# Recognition of a Gammaproteobacterial STAS/SEC14 Protein by a Nanobody

A tryptophan on a β-strand is the landmark of this site on a STAS/SEC14 domain-containing protein from Gammaproteobacteria. Its broad indole ring offers a surface for nonpolar side chains, while nearby strands and helices supply a lysine, an aspartate and a hydrophobic patch. The structures and effects described here all come from a structure prediction model, and no binding was measured.

The target sequence: MQRMNYHGHFTLWRENQLIVAKVYGAWSMDTAQDYATQLKDLALSMNGQPWARVVFLDQWQLGTPDFEKVMKDLMSWCVSHQLKYTAYVFQPSHLREHQLDKVINQASDTSQKKIFTHQQDALDWLNSVGFALPSLSNSKC

The starting nanobody: QLQLVESGGGLVQAGGSMRLSCAASRNIEYFLIGWHRQAPGKQRELVAKINLNYTSYADSVKGRFTISRDNTKNTVYLQMNSLKVEDTAVYYCAAQTVFEDWGYWGQGTQVTVSS

The two are predicted to dock like this:
Amino acid sequence: MQRMNYHGHFTLWRENQLIVAKVYGAWSMDTAQDYATQLKDLALSMNGQPWARVVFLDQWQLGTPDFEKVMKDLMSWCVSHQLKYTAYVFQPSHLREHQLDKVINQASDTSQKKIFTHQQDALDWLNSVGFALPSLSNSKC
Amino acid sequence: QLQLVESGGGLVQAGGSMRLSCAASRNIEYFLIGWHRQAPGKQRELVAKINLNYTSYADSVKGRFTISRDNTKNTVYLQMNSLKVEDTAVYYCAAQTVFEDWGYWGQGTQVTVSS
């Protein structure tokens, strides 16, 4: 299924007031712009209500440095459109911690952000701040 | 607890058309839904997906297949035109979940394209 990991891609959707992003591979500028466009449309579908996001980064290899402005502008837009909480999920890697730090610690982002190594911890935190998620047991039926 | 049920498969001649339906047990307006297929002896492949108004297609079906959604019927469709013998497969409807890529699956519907 994931044969296209080194071509950069993402899966992005909404559950309740939560936007879920799974990101893969090395992103081109075109991929980053497409991501930003789709994320904004999902956020707008919240009709001005507060929302949160969870982002799974384990298979993300970032991309060229040029997309950093796109991502920074996107996060500023999201905060101005009711983004309240962001959970990042990934296993730290010695080689990639520095690059991910730039993405995670964007200036101008007033939303609360936390980093988790296990997805259940991220989901528990989001639930504790008012953004419930479907449980894993519901996905098997 | 999402259930997905495919229908609409059958036998069709090459060049013909067919529409598959994926009925969901509840509202799927914001779910990411995909149509997958598995031909005999091949691995299952994603052929089309939809989330909100965003659609994407495998190169092998672009211009011939159209995915769409009717939220009032909790149903996702796959319109297949200009069918080829190589489109013969079992077609599955699936939905993404937070915990699993494609965590909900239907039972599949057979599509057979004869020359």
């Amino acid at each position: 299924m994931q044969r296209m990991n080194y071509h950069g891609h993402f899966t992005l959707w909404r559950e309740n007031q939560l936007i879920v992003a799974k990101v893969y591979g090395a992103w081109s500028m075109d991929t980053a712009q497409d991501y930003a466009t789709q994320l904004k449309d999902l956020a707008l579908s919240m009709n001005g209500q507060p929302w949160a996001r969870v982002v799974f980064l384990d298979q993300w290899q970032l991309g060229t440095p040029d997309f950093e402005k796109v991502m920074k502008d996107l996060m500023s837009w999201c905060v101005s459109h009711q983004l309240k909480y962001t959970a990042y999920v990934f296993q730290p890697s010695h080689l990639r911690e520095h690059q991910l730090d730039k993405v995670i610690n964007q200036a101008s982002d007033t939303s609360q952000k936390k980093i988790f190594t296990h997805q259940q911890d991220a989901l528990d935190w989001l639930n504790s701040v008012g953004f419930a998620l479907p449980s894993l047991s519901n996905s098997k039926c | 607890q999402l259930q997905l049920v495919e229908s609409g498969g059958g036998l069709v001649q090459a060049g013909g058309s067919m529409r598959l339906s994926c009925a969901a047990s509840r509202n799927i307006e914001y779910f990411l839904i995909g149509w997958h297929r598995q031909a005999p002896g091949k691995q299952r492949e994603l052929v089309a997906k939809i989330n909100l108004n965003y659609t994407s297609y495998a190169d092998s079906v672009k211009g011939r297949f159209t995915i769409s959604r009717d939220n009032t019927k909790n149903t996702v469709y796959l319109q297949m035109n200009s069918l080829k013998v190589e489109d013969t497969a079992v077609y599955y409807c699936a939905a993404q979940t937070v915990f699993e890529d494609w965590g909900y699956w239907g039972q599949g519907t057979q599509v057979t394209v004869s020359s």

Residues are numbered sequentially along each chain, not by an antibody scheme. At the start, the nanobody's Leu32 (CDR1) and Gln96 (CDR3) meet that tryptophan, Trp13. CDR2 lies against the target helix bearing Asp41, and CDR3 also reaches target Lys22 and the patch around Phe56. Each mutant is compared with its parent, the best design up to that point.

## CDR3 at target Leu123 and Lys22

F99Y comes out ahead in the prediction and is carried forward. Phe99 of the nanobody rests against target Gln119, Leu123 and Leu136, and tyrosine keeps the leucine contacts while losing the glutamine. Nearby, the backbone of binder Val98 gains a hydrogen bond to target Glu15, and that of binder Thr97 loses one to target Lys22. The new hydroxyl has no evident partner, so the benefit may lie in how the loop settles.

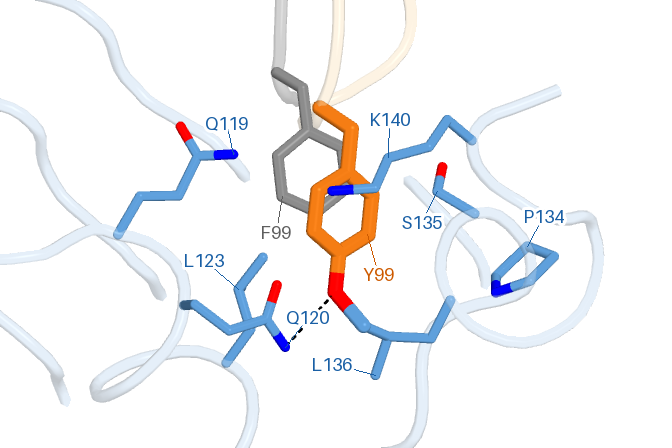
F99Y beside target Gln119, Leu123 and Leu136, with the old side chain in gray, the new one in orange and target residues in blue. The close-ups each come from a single predicted structure, whose polar contacts are dashed; the text follows the consensus of the predictions, so the two can differ.

D101Q is expected to reduce affinity sharply. The parent's Asp101 forms a salt bridge with target Lys22, whereas the glutamine mutant cannot be placed on the target with confidence. An amide can form hydrogen bonds but carries no charge, which suggests that the ion pair is an important anchor.

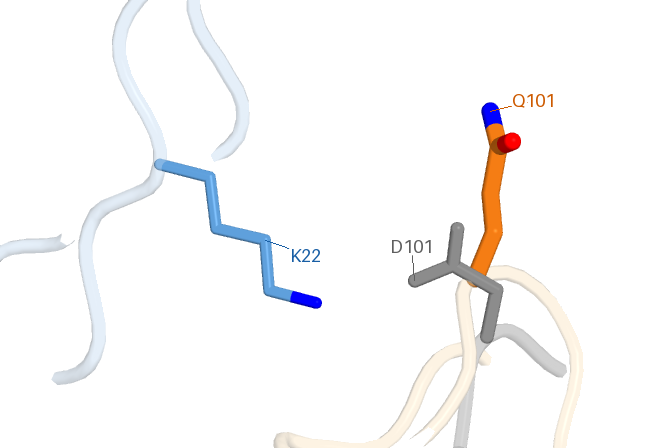
D101Q shown with target Lys22.

## CDR2 and its neighboring loops

With Y54M, the nanobody is predicted to bind much more weakly. Its Tyr54 lies against Gln38 and Asp41 of the target helix and hydrogen-bonds to the aspartate. Methionine offers neither a flat ring nor a hydroxyl, and either loss could explain why no reliable complex emerges.

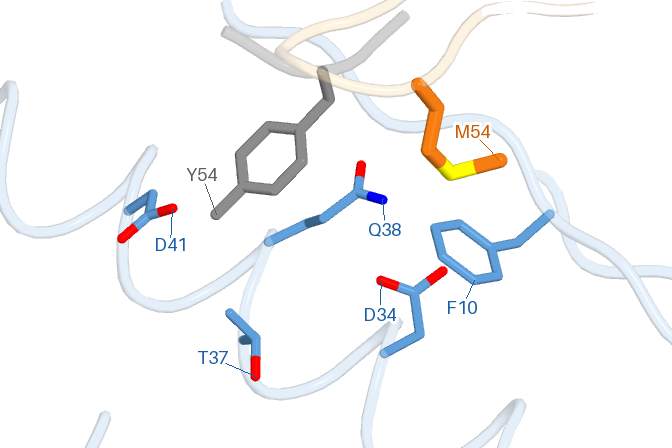
Y54M near target Thr37, Gln38 and Asp41.

The triple mutant N51T/L52A/V98A falls far behind in the prediction. In the parent, Asn51 touches target Trp13, Leu52 covers target Asp41 and Leu42, and Val98 in CDR3 sits among target Glu15, Val20, Phe56 and Leu123. The mutant has no dependable docked position. Both alanines remove nonpolar surface, a plausible cost, but this comparison cannot divide the blame among the mutations.

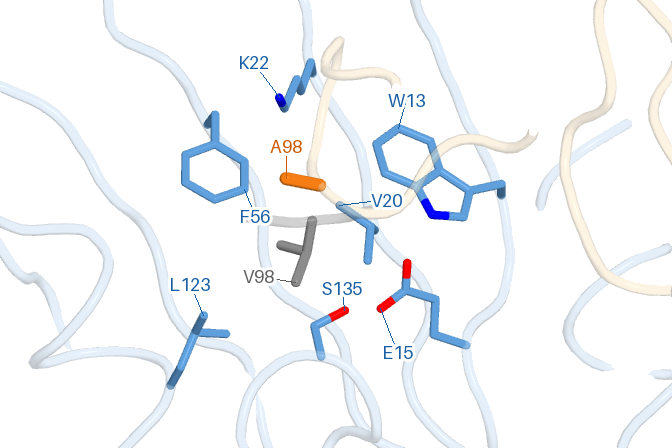
V98A from the triple mutant, laid onto the parent's pose, with target Val20, Phe56 and Leu123.

N51I is much less likely to bind, by the model. The contact between binder Asn51 and target Trp13 gives way to an uncertain placement of the whole nanobody. A hydrophobic residue often suits an indole neighbor, so the difficulty may be the bulk or shape of isoleucine.

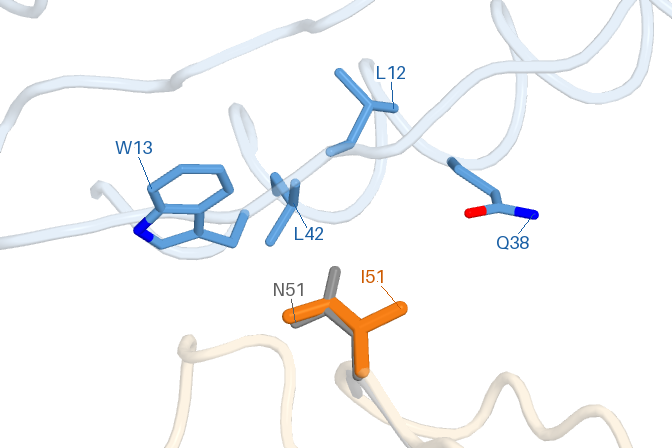
N51I among target Leu12, Trp13, Gln38 and Leu42.

V98N is expected to hurt badly. Binder Val98 fits against the target's hydrophobic patch while its backbone hydrogen-bonds to target Glu15 and Gln119; with asparagine, the model finds no convincing arrangement. The two residues are similar in size, but burying an amide among nonpolar groups would strip away its water without replacing those hydrogen bonds.

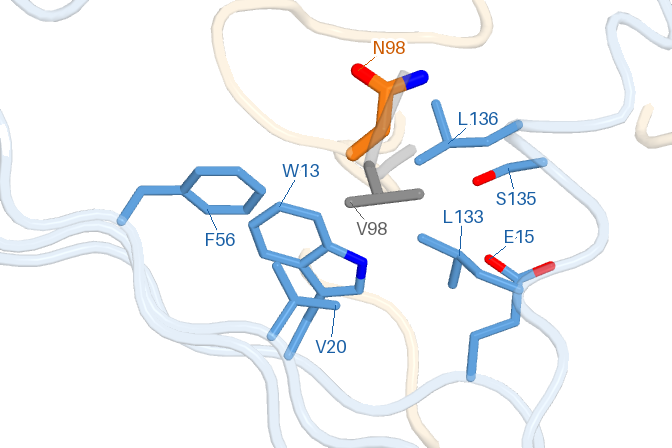
V98N with target Glu15, Val20, Phe56 and Leu133.

For Y30N/D101G/Y104H, the model predicts far weaker binding and leaves the complex unresolved. The parent's Tyr30 leans on target Arg14 and Ser45, and its Asp101 pairs with target Lys22, while its Tyr104 has no consistent partner. Losing the salt bridge is a likely contributor, given D101Q, although the other mutations may add to the damage.

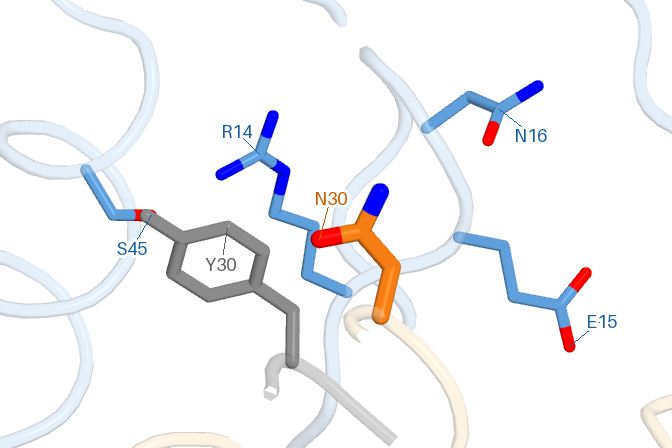
Y30N beside target Arg14, Glu15, Asn16 and Ser45.

N51M comes out far behind the parent in the prediction. Methionine replaces the short amide next to target Trp13 with a longer, flexible chain, and the binding geometry becomes uncertain. Since unbranched methionine and branched isoleucine both fare poorly, limited room is a reasonable inference.

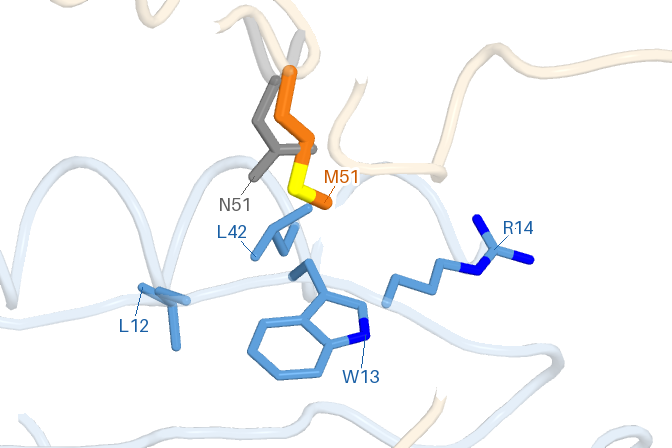
N51M laid onto the parent's pose, near target Leu12, Trp13 and Leu42.

Y30R/Y54N/D101E is expected to reduce affinity greatly. It removes the binder's aromatic rings from beside target Arg14 and Asp41 and lengthens the acid that pairs with target Lys22, leaving no trustworthy complex. The new arginine could be repelled by target Arg14, and glutamate could misplace the charge it preserves, but neither effect is tested alone.

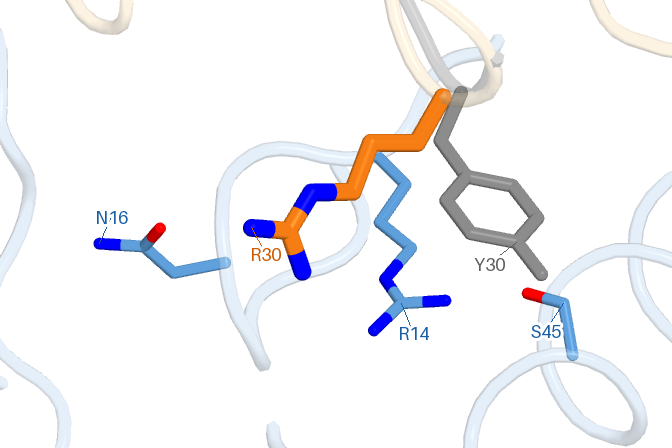
Y30R laid onto the parent's pose, with target Arg14, Asn16 and Ser45.

## The hydrophobic patch and the surroundings of target Trp13

V98A on its own is predicted to bind much more weakly. Alanine lacks the methyl branches with which binder Val98 reaches target Val20, Phe56 and Leu123, and the model no longer docks the nanobody reliably. The backbone groups remain available for hydrogen bonding, so side-chain filling appears to matter. This mutation could by itself account for the result of N51T/L52A/V98A.

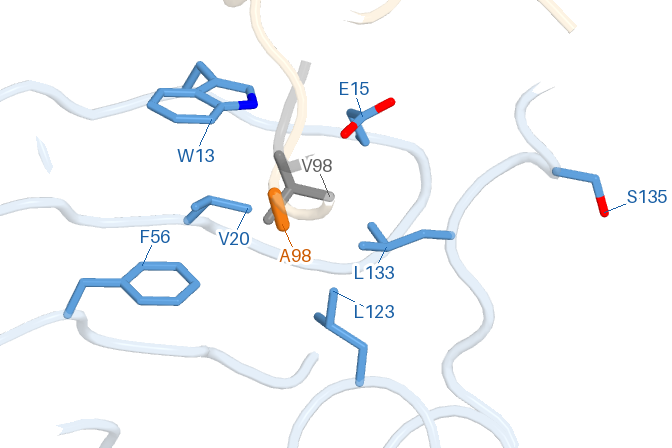
V98A facing target Val20, Phe56, Leu123 and Leu133.

L32I makes the nanobody far less likely to bind, by the model. The parent's Leu32 lies against target Trp13, but the isoleucine mutant finds no settled position. These isomers differ only in where the chain branches, which suggests that the fit against the indole depends on shape as well as hydrophobicity.

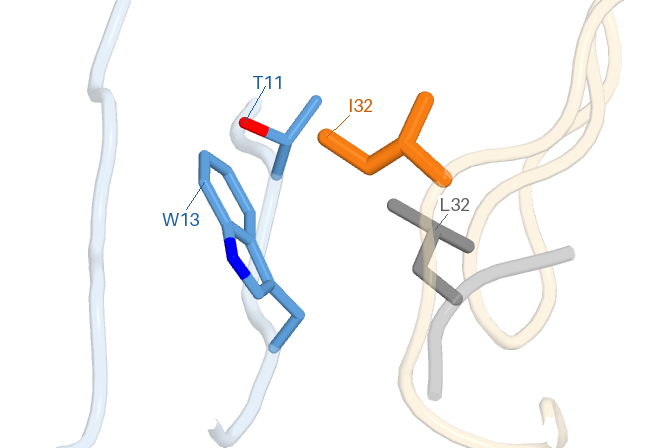
L32I next to target Thr11 and Trp13.

Together, Y30G/N51Y/L52I are expected to hurt severely. In the binder, they delete the ring that meets target Arg14 and Ser45, add a ring beside target Trp13, and reshape the side chain over target Asp41 and Leu42. No credible complex results. Crowding at position 51 would agree with the earlier mutants, though it cannot be singled out here.

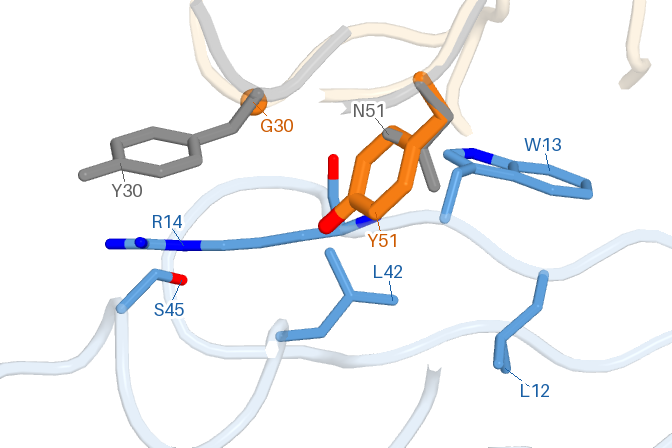
N51Y and Y30G laid onto the parent's pose, with target Trp13, Arg14, Leu42 and Ser45.

L32Y trails the parent by a wide margin in the prediction. Tyrosine might in principle stack with target Trp13, yet exchanging the leucine contact for an aromatic one leaves the nanobody's placement in doubt. Taken with L32I, this points to a space closely matched to leucine.

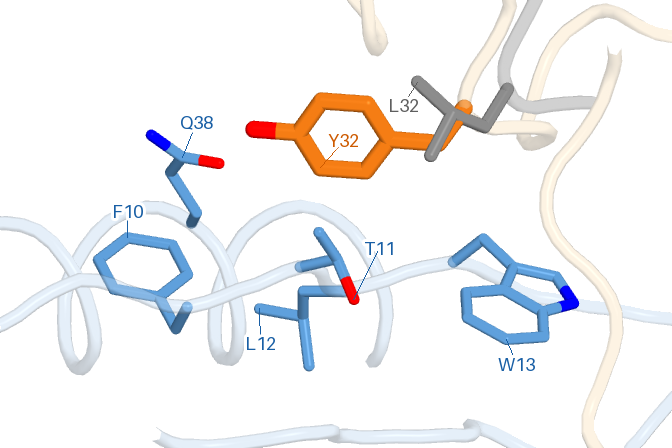
L32Y among target Phe10, Thr11, Trp13 and Gln38.

Q96M is expected to enhance affinity, and this mutant becomes the parent. Both glutamine and methionine at binder position 96 contact target Trp13, and binder Val98 now also reaches target Leu133. Methionine has a similar length but carries a polarizable thioether in place of the amide, which probably suits the indole better and costs less to remove from water.

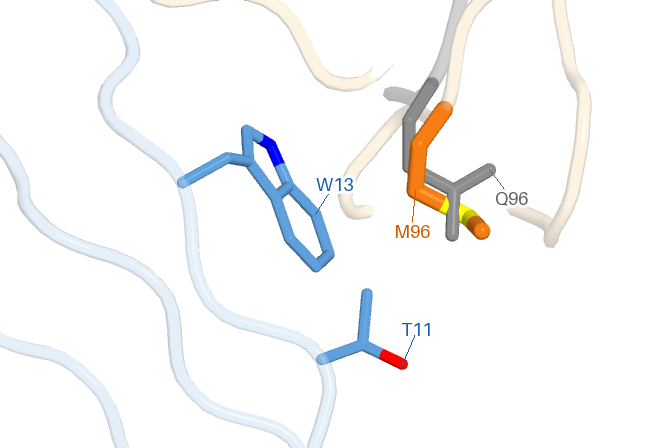
Q96M alongside target Thr11 and Trp13.

N51V/N53K/A95I is predicted to bind more tightly, and all three mutations are kept. Binder Asn51, which in the Q96M parent hydrogen-bonds to the backbone of target Leu12, becomes a valine resting against target Trp13. Binder positions 53 and 95 previously had no stable contacts; now Lys53 grazes target Asp41 and Ile95 just reaches target Leu136.

Elsewhere, binder Tyr30 gains a main-chain hydrogen bond with the backbone of target Arg14, binder Phe31 meets target Glu15, and binder Tyr54 extends to target Thr37. The backbone of binder Val98 loses its bonds to target Glu15 and Gln119. Compact valine may fit where isoleucine and methionine do not, but the gain cannot be assigned to any one mutation.

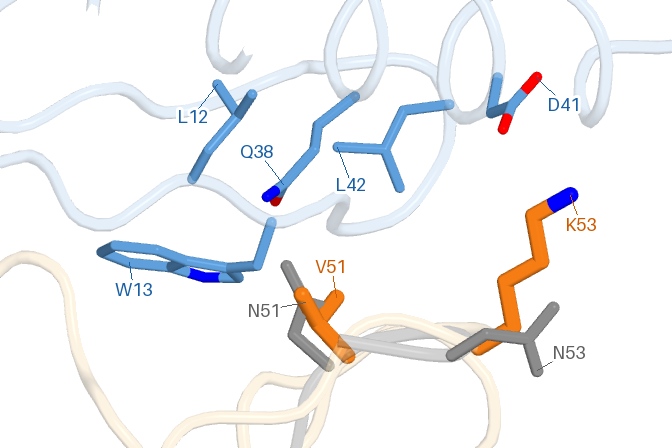
N51V and N53K with target Leu12, Trp13, Asp41 and Leu42.

## Polar and nonpolar contacts across the loops

R26Q/L32D/Y54F is much less likely to bind than the new parent, by the model. In that parent, Arg26 only brushes target Ser135 and Leu136, Leu32 contacts target Thr11 and Trp13, and Tyr54 hydrogen-bonds to target Asp41. The mutant gives no well-defined complex. A charge beside the indole and the missing tyrosine hydroxyl are both plausible causes, and their effects are not separated.

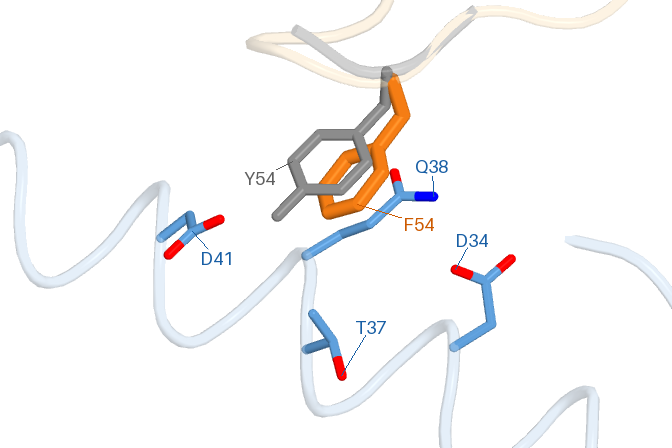
Y54F laid onto the parent's pose, near target Thr37, Gln38 and Asp41.

V98W is expected to weaken binding greatly. Binder Val98 contacts target Val20, Phe56 and Leu133; tryptophan keeps the latter pair, loses Val20 and reaches Gln119 and Leu123. Meanwhile, binder Tyr99 loses its own contact with target Leu123. The large ring seems to sit differently on the patch, at its neighbor's expense.

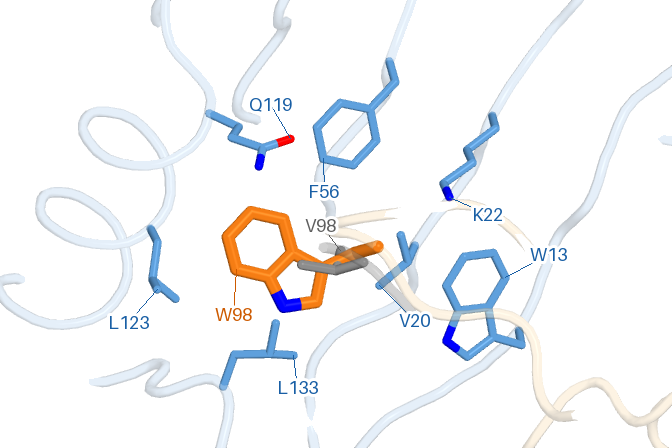
V98W among target Val20, Phe56, Gln119, Leu123 and Leu133.

## The interface as a whole

The best design of the series carries N51V/N53K/A95I/Q96M/F99Y. It comes out far ahead of the starting nanobody in the prediction, with a confidently modelled interface.

Its sequence: QLQLVESGGGLVQAGGSMRLSCAASRNIEYFLIGWHRQAPGKQRELVAKIVLKYTSYADSVKGRFTISRDNTKNTVYLQMNSLKVEDTAVYYCAIMTVYEDWGYWGQGTQVTVSS

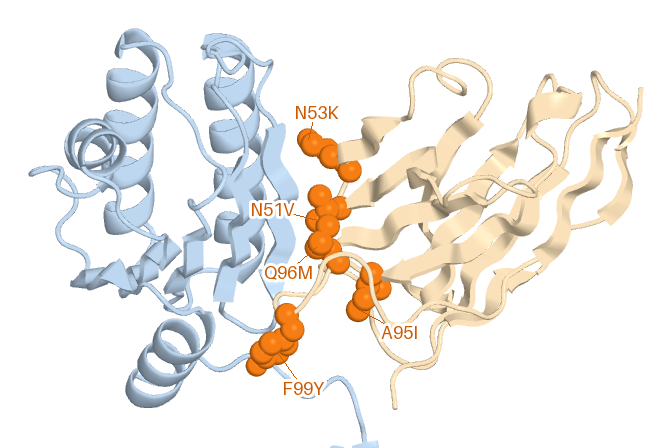
The whole final complex, with the target in pale blue, the nanobody in pale orange and side chains that differ from the start as orange spheres.

The predictions favor a binder that surrounds target Trp13 with closely fitting nonpolar side chains: leucine at 32, methionine at 96 and a compact residue at 51, where valine is supported only in combination with Lys53 and Ile95. At the target's Val20, Phe56 and Leu133 patch, they prefer valine at binder position 98 to the smaller, larger and polar alternatives tried, with tyrosine at 99 against target Leu123.

The favored polar anchors are binder Asp101, paired with target Lys22, and binder Tyr54, hydrogen-bonded to target Asp41. In the final complex, the backbone of binder Thr97 also bonds to that lysine. Binder Tyr30 and Leu52 contribute contacts too, although neither is varied alone.

By the model, the changes to avoid are neutralizing Asp101, replacing Tyr54 with methionine, adding bulk at 51, and reshaping Leu32 or Val98. Added hydrophobicity appears to help against this target only where the side chain fits the space available.